# Changes to a minibinder against ComK

The starting design is an 86-residue minibinder that lays its third and fourth helices against a largely helical surface of competence protein ComK, from Bacillaceae. Everything said here about structure and binding comes from a model's predictions, with no laboratory measurement behind it.

ComK sequence: MRSEEKPEYIIEKQTKAIMTKNTTYYRTQILEGGKKRHSSYTLEHILDQSCIAFGSSLKGRKDAVKEILHSASKLPVPIDTDSGLYMLPTSSLKSNDCVWLAYHHIKFYEGRDDKTFIGFRDGTGIYVNASYNIIDMQHKRTSQLIIYFNREKIFGGRGST

Starting design: MKFKMSNKEFKEDLKEFRKLNAKNSDELVKKLEKKIDELPDPIQIAMFKEYIAELKKLIAAGNTAKARKALVGIFKVLKTFADDDQ

In silico complex, binder last:
């Protein structure tokens, strides 16, 4: 009898950031384009469903990234390597102040006391509750992932028969 | 992040890179290295320079087809790091 259901949010090229925003009516805030959007689904659920939409679970992707980066925490996640869609967290996924940022929307980041201002390419920006050193580390780790995943595309055809 | 590359510039340079051959390879590699040096993050520069080292090995081996593919591929990845504003 339902005529329609709200679709789950899937991370897309225009997604700039997603973050926990617990209110009476929703759990997650999404920044994209010049707009704020909201979802009743959790941040983790949106990440996992976005990963699944592009071919594999969040857990599987985190396991691969763990091996690539030799690290176990705050792992950046490729959502779609073919279109260059990579997300990086500012803190633990379970933290109420965790923000997941789209790598290619970040124009600059600048420390302000114990927080960091994230400047997006469209001229908007947000503060995140993580130090400059944490954001800089996460940005660099995500760059390593991008370059790692593109290596086979660039130099593939090594004659493995 | 101050690295910029317009879509017009990208398309023009891509056409040139697709014409890699034994005679122009040094010139084209230098052109791409110049663009890589404009990246704001030294870690990004270093990782792209590893790509360039592998490309140079393909050129030295005379493997023009793989070198052309690699040059084009590296440039396409570099574009994804650029500010694509107008």
């Amino acid at each position: 009898m339902r005529s329609e259901e709200k679709p789950e949010y899937i991370i897309e090229k225009q997604t700039k950031a997603i973050m926990t925003k617990n209110t009476t009516y929703y759990r997650t805030q999404i920044l994209e384009g010049g707009k704020k959007r909201h979802s009743s689904y959790t941040l983790e659920h949106i990440l996992d469903q976005s990963c699944i939409a592009f071919g594999s679970s969040l857990k599987g992707r985190k396991d691969a990234v763990k091996e690539i980066l030799h690290s176990a925490s705050k792992l950046p996640v490729p959502i779609d390597t073919d279109s260059g869609l990579y997300m990086l967290p500012t803190s633990s996924l379970k933290s109420n102040d965790c923000v997941w940022l789209a790598y290619h929307h970040i124009k600059f980041y600048e420390g302000r006391d114990d927080k960091t201002f994230i400047g997006f390419r469209d001229g908007t920006g947000i503060y995140v509750n993580a130090s400059y050193n944490i954001i800089d580390m996460q940005h660099k780790r995500t760059s390593q992932l991008i370059i790692y995943f593109n290596r086979e595309k660039i130099f593939g055809g090594r004659g493995s028969t | 992040m101050k690295f910029k590359m317009s879509n017009k510039e990208f398309k023009e340079d891509l056409k040139e890179f697709r014409k890699l051959n034994a005679k122009n390879s040094d010139e084209l590699v230098k052109k791409l290295e110049k663009k890589i040096d404009e990246l704001p993050d030294p870690i990004q520069i270093a990782m792209f320079k590893e790509y360039i080292a592998e490309l140079k090995k393909l050129i030295a081996a005379g493997n023009t087809a793989k070198a052309r593919k690699a040059l084009v591929g590296i440039f396409k990845v570099l574009k994804t790091f650029a500010d694509d504003d107008q």

The binder's third helix runs along ComK's Lys140, Gln144, Ile147, Arg151 and Phe155, while its fourth meets Tyr103, Ile146, Asn150, Ile154 and Phe155. The binder's two ends reach ComK's Lys107 and Arg121. Each mutant is made from the incumbent, the best design so far, and compared with it. All changes are in the binder.

1. What does Y51I do, given that Tyr51 lies against ComK's Ile147, Arg151, Ile154 and Phe155 and hydrogen-bonds to the Ile147 backbone? The mutant scores about level with the incumbent, which stays. Ile51 keeps only Arg151 and Phe155, so the tyrosine's other contacts apparently bring little net benefit.

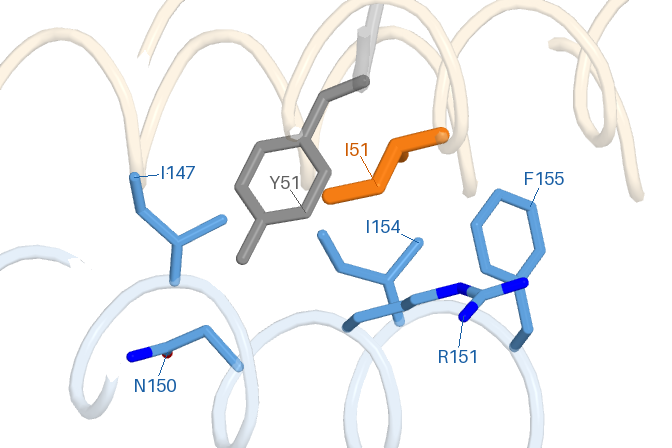
Y51I beside ComK's Ile147, Arg151, Ile154 and Phe155, with the old side chain gray, the new one orange and target residues blue. Throughout, dashed lines are the polar contacts of just the one model drawn; the description keeps to bonds found in a majority of the models.

2. In the fourth helix, Val77 rests on ComK's Asn150. How does V77R fare? Predicted binding is weaker, and valine stays. Arg77 hydrogen-bonds to the backbone of ComK's Thr81 and Asp82 and touches Asn150, Lys153 and Ile154. Confining a long, positive side chain beside Lys153 may cost more than those bonds return.

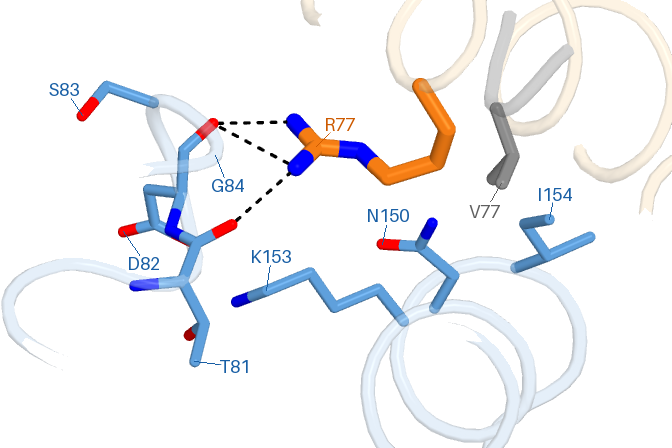
V77R with ComK's Thr81, Asp82, Asn150, Lys153 and Ile154.

3. Gly73, in the same helix, only grazes ComK's Ile154. What follows from G73F? The prediction hardly moves, so glycine remains. The ring finds room against ComK's Lys153 and Ile154, but this added contact seems to count for little.

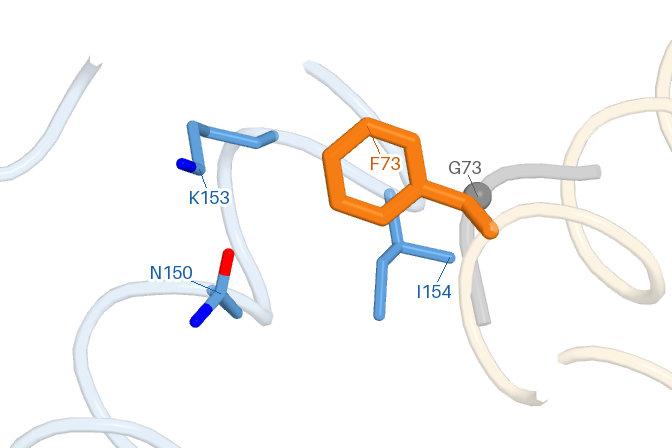
G73F with ComK's Asn150, Lys153 and Ile154.

4. What happens with A70L, where the fourth helix's Ala70 sits against ComK's Phe155? The mutant scores far below the incumbent and is dropped. The model can no longer place the binder with confidence, so new contacts cannot be read. A plausible inference is that leucine overfills a space that fits a methyl group.

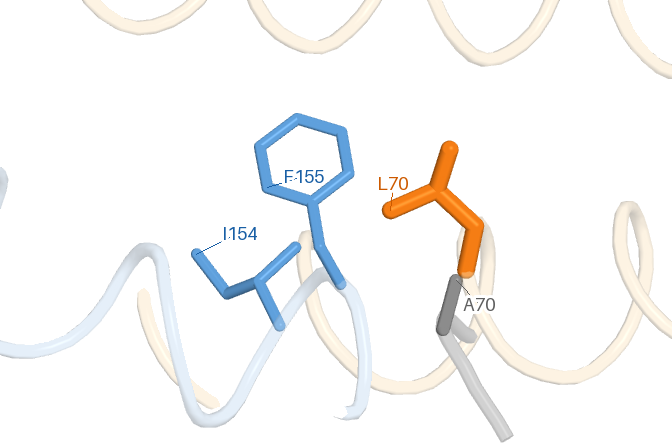
A70L with ComK's Ile154 and Phe155.

5. Met47, in the third helix, touches ComK's Gln144 and Ile147. How does M47V compare? It comes out behind in the prediction, and methionine stays. Val47 holds Ile147 but loses Gln144. It probably lacks the reach of methionine, and its branched shape also suits a helix less well.

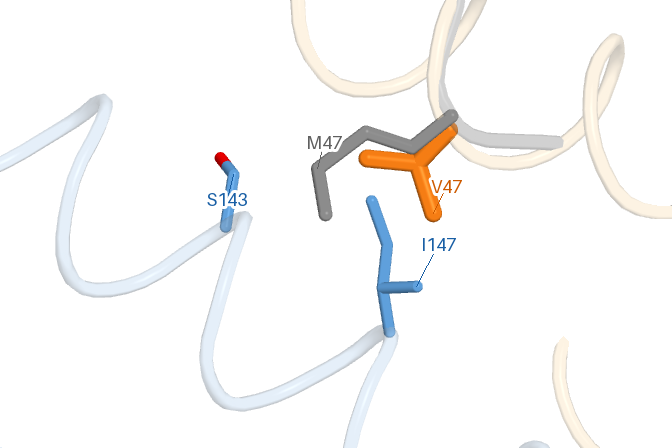
M47V near ComK's Ser143 and Ile147, with the old binder laid onto the new pose.

6. What of Y51E, which puts an acid in place of the ring contacting ComK's Ile147, Arg151, Ile154 and Phe155? Predicted binding is about the same, leaving the incumbent in place. Glu51 touches Arg151, without a salt bridge, and Phe155. Elsewhere the binder's Met47 gains ComK's Tyr148 and its Asp83 pairs with ComK's Lys107, perhaps offsetting the lost contacts.

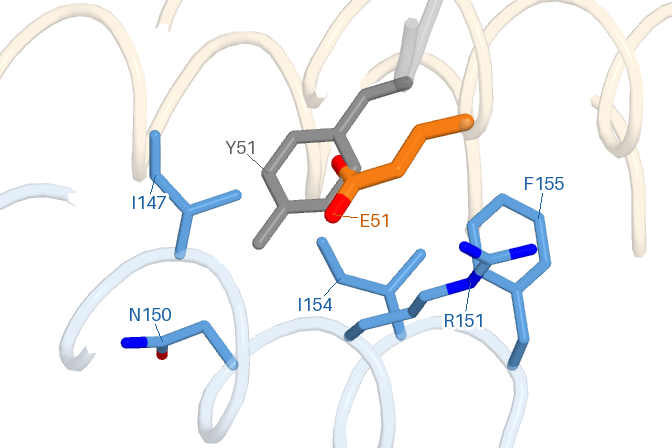
Y51E with ComK's Ile147, Arg151, Ile154 and Phe155.

7. Y51F removes the hydroxyl from that same tyrosine, which hydrogen-bonds to ComK's Ile147 backbone. What is the result? The mutant scores above the incumbent and replaces it. Phe51 loses the bond but keeps Ile147, Arg151, Ile154 and Phe155, and the binder's Met47 gains ComK's Tyr148. This greasy patch may prefer a ring with no polar group to bury. Isoleucine and glutamate shed the hydroxyl too, but give up the ring's coverage.

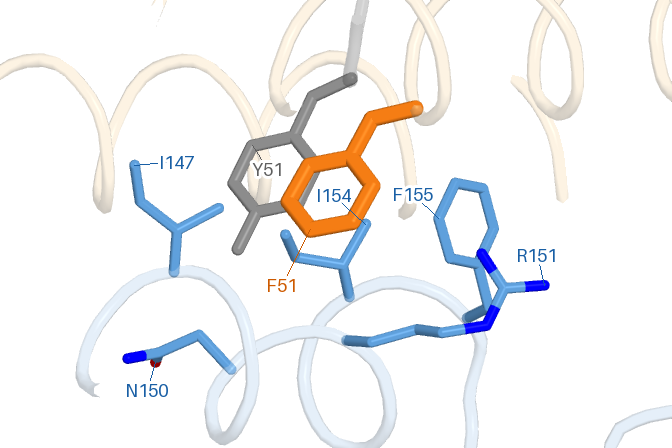
Y51F with ComK's Ile147, Arg151, Ile154 and Phe155.

8. Val77 now touches ComK's Asn150 and Ile154. What does V77T do? The two designs are roughly tied in the prediction, and valine is kept. Thr77 hydrogen-bonds to Asn150 but loses Ile154, while the binder's Asp41 leaves ComK's Lys140. The similarly sized residue seems to trade nonpolar contact for a polar one about evenly.

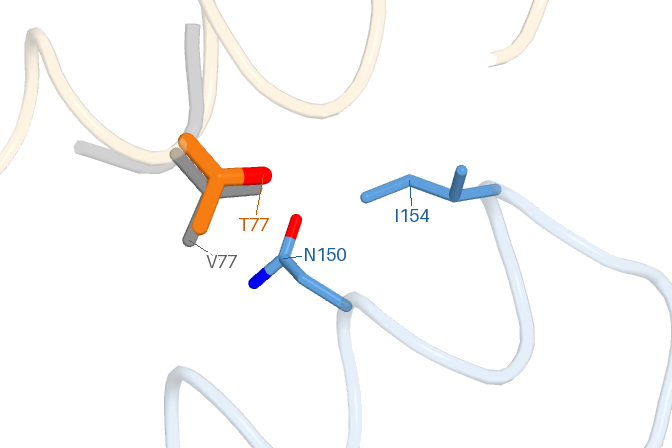
V77T with ComK's Asn150 and Ile154.

9. Thr80, late in the fourth helix, has no consistent target contact in the incumbent. How does T80I fare? Predicted binding is stronger, and the change is carried forward. Ile80 just brushes ComK's Ile146, and the binder's Gln44 loses ComK's Ser143. These contacts explain little, though isoleucine may better suit the helix and its nonpolar neighbor.

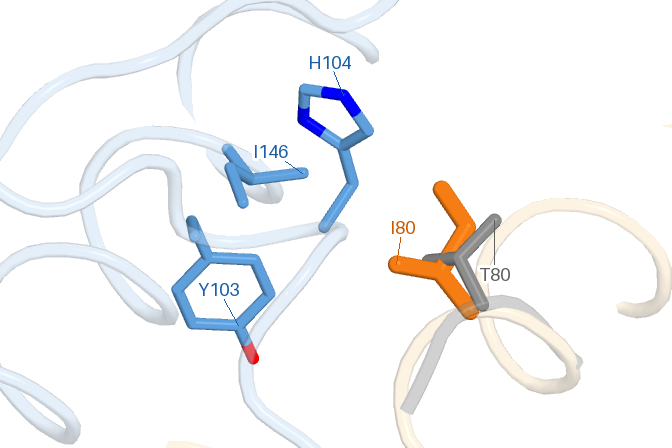
T80I with ComK's Tyr103, His104 and Ile146.

10. What comes of L39V, at a loop residue with no lasting hold on ComK? The mutant scores below the incumbent and is set aside. Val39 makes no lasting contact either, so the interface offers no explanation. The shorter side chain may support the binder's own fold less well.

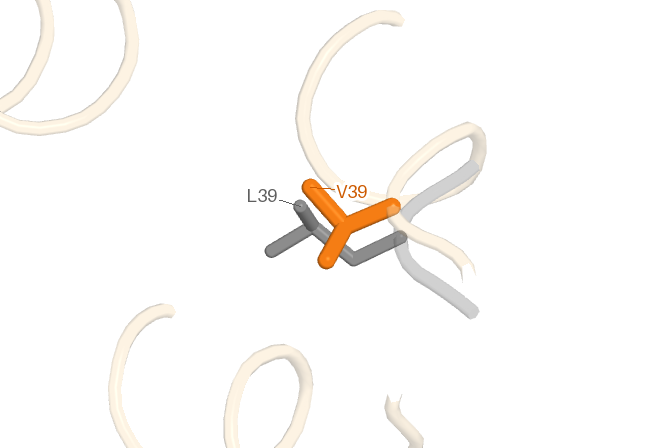
L39V, with no target residue close enough to be drawn.

11. Gln44, in the third helix, leans on ComK's Ile147. What is the effect of Q44E? Predicted binding is weaker, so glutamine stays. Glu44 keeps Ile147 and adds a hydrogen bond to ComK's Ser143. Placing a charge beside a nonpolar residue may carry a cost in this setting.

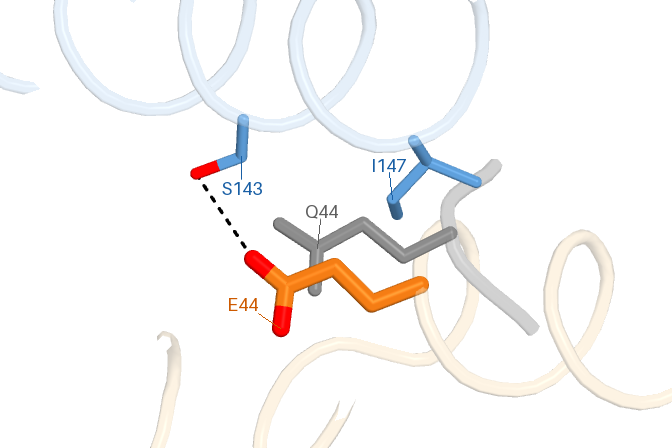
Q44E with ComK's Ser143 and Ile147.

12. Near the binder's N-terminus, Lys2 lightly touches ComK's Lys107. How does K2R compare? It comes out behind in the prediction and is not kept. Arg2 lies close to ComK's Arg121, and repulsion between the positive charges is a likely reason.

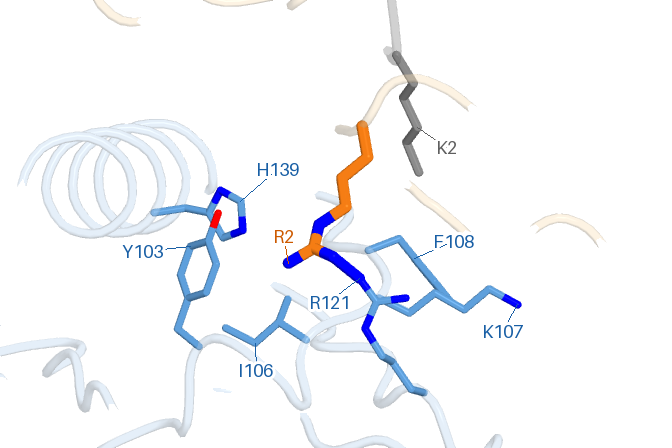
K2R with ComK's Lys107, Arg121 and His139.

13. What does K11E/L20F/F51Y/I80T do? Lys11 and Leu20 make no regular target contact, Phe51 covers ComK's Ile147, Arg151, Ile154 and Phe155, and Ile80 skims Ile146. Predicted binding is much weaker, and the incumbent stands. Glu11 and Phe20 stay off the target, Tyr51 regains its backbone bond, and Thr80 grazes ComK's Tyr103. The binder's Met47 loses ComK's Tyr148. Undoing both earlier gains probably contributes, but the other changes could also disturb the fold.

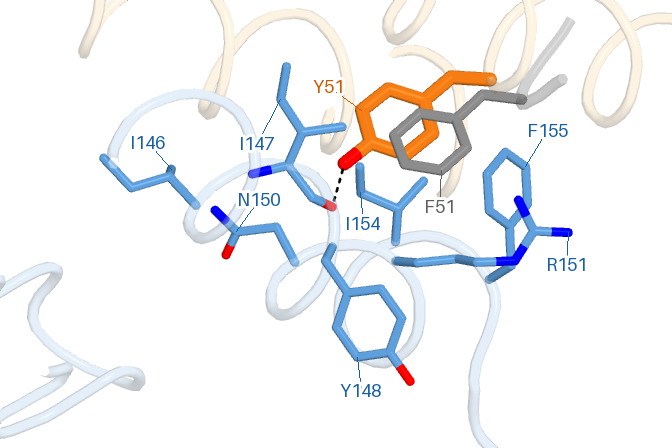
F51Y with ComK's Ile147, Tyr148, Arg151, Ile154 and Phe155.

14. How does K2R/Q44E/V77T/F81L fare? Beforehand, Lys2 brushes ComK's Lys107, Gln44 touches Ile147, Val77 meets Asn150 and Ile154, and Phe81 spans Tyr103, Ser143, Ile146 and Ile147. The mutant comes out ahead in the prediction and becomes the incumbent, with all four changes. Arg2 now rests on ComK's His139, Glu44 and Leu81 both on Ser143 and Ile147, and Thr77 on Ile147 and Asn150. Singly, K2R and Q44E scored below their incumbent and V77T about level. The smaller Leu81 might let the others settle differently, but F81L is never tried alone, so no single change earns the credit.

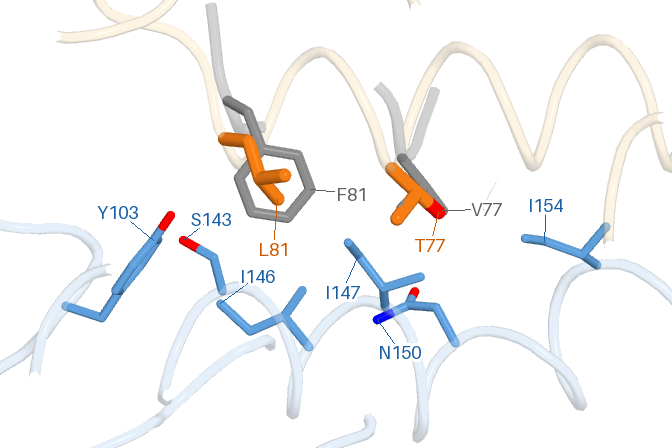
F81L and V77T with ComK's Tyr103, Ser143, Ile146, Ile147, Asn150 and Ile154.

15. What follows from D41T/F51W/I80F/D85Y? Asp41 touches ComK's Lys140 and hydrogen-bonds to Gln144, Phe51 covers its usual patch, Ile80 rests on Ile146, and Asp85 has no firm target contact. The mutant scores below the incumbent and is discarded. Thr41 loses the Gln144 bond, Trp51 adds ComK's Asn150, Phe80 spreads onto Gly84, Tyr103 and His104, and Tyr85 skims Lys107. The binder's Met47 also loses Gln144. The larger rings may shift the fit, or the lost bond may matter; the effects cannot be separated.

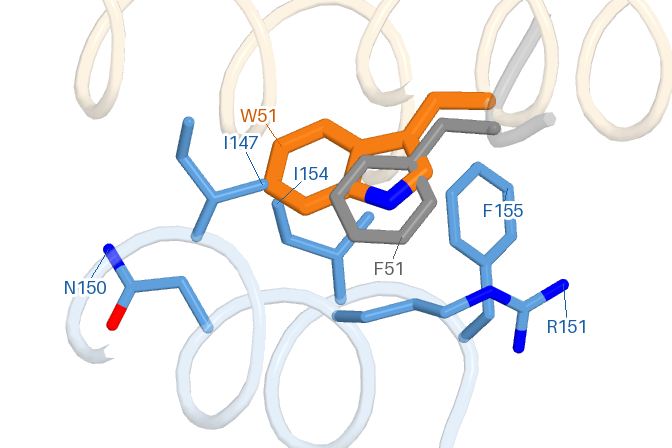
F51W with ComK's Ile147, Asn150, Arg151, Ile154 and Phe155.

16. What about F51L/E54D/K76M/D85I? Phe51 contacts ComK's Ile147, Arg151, Ile154 and Phe155, Glu54 touches Phe155, and Lys76 and Asp85 have no stable target partner. Predicted binding is weaker, so none of the changes is kept. Leu51 holds only Arg151 and Phe155, and the binder's Ile74 loses ComK's Ile154. Asp54 and the binder's Glu50 form salt bridges with Arg151, while Met76 and Ile85 stay clear of the target. Lost nonpolar coverage may outweigh the new bridges, though no change is isolated.

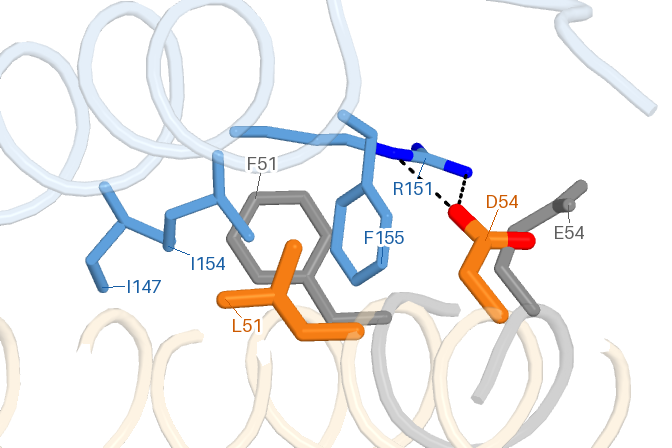
F51L and E54D with ComK's Ile147, Arg151, Ile154 and Phe155.

17. Leu81 lies against ComK's Ser143 and Ile147. What does L81V do? It scores about even with the incumbent, and leucine remains. Val81 keeps both contacts and adds ComK's Ile146. The binder's Lys4 gains a hydrogen bond to ComK's Lys107 backbone, while its Asp84 loses a salt bridge to Arg121. Either aliphatic side chain appears to fit.

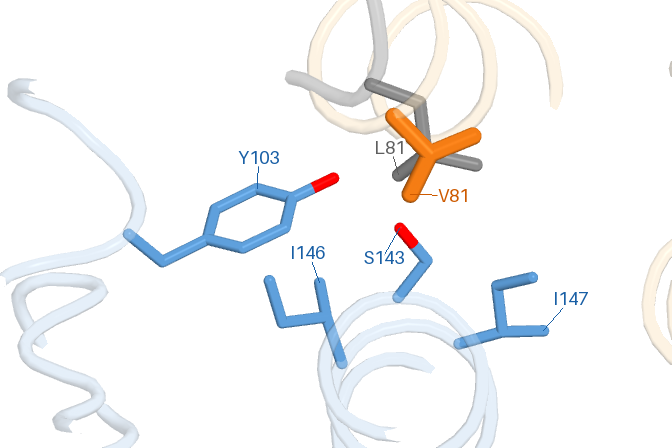
L81V with ComK's Tyr103, Ser143, Ile146 and Ile147.

The best design overall is mutant 14, which carries K2R/Q44E/Y51F/V77T/T80I/F81L relative to the start. It scores far above the starting design, and its interface is predicted with confidence.

Final design: MRFKMSNKEFKEDLKEFRKLNAKNSDELVKKLEKKIDELPDPIEIAMFKEFIAELKKLIAAGNTAKARKALVGIFKTLKILADDDQ

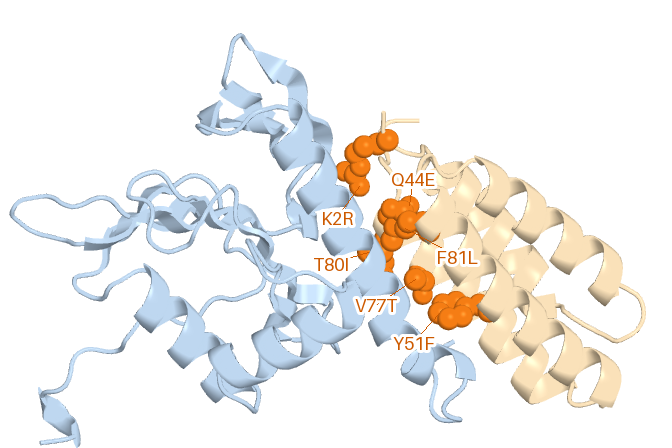
The whole final complex, with ComK pale blue, the binder pale orange and side chains that differ from the start as orange spheres.

The predictions favor a binder that covers ComK's Ile146, Ile147, Ile154 and Phe155 with well-fitted nonpolar side chains. On the binder, that means phenylalanine at 51, a long methionine at 47, a small alanine at 70 and isoleucine at 80, with Phe48, Leu58 and Ile74 in contact but untested. Position 77 suits a compact valine or threonine, and 81 takes leucine or valine. Around this core, the binder's Asp41 hydrogen-bonds to ComK's Gln144, and its Asp83 and Asp84 pair with ComK's Lys107 and Arg121. Arg2 and Glu44 are favored only alongside Thr77 and Leu81.

The predictions disfavor leucine's bulk at 70, arginine at 77, and shortening Met47 or Leu39 to valine. Extra hydrogen bonds, salt bridges or larger rings do not reliably strengthen predicted binding; what this surface seems to reward is close nonpolar fit.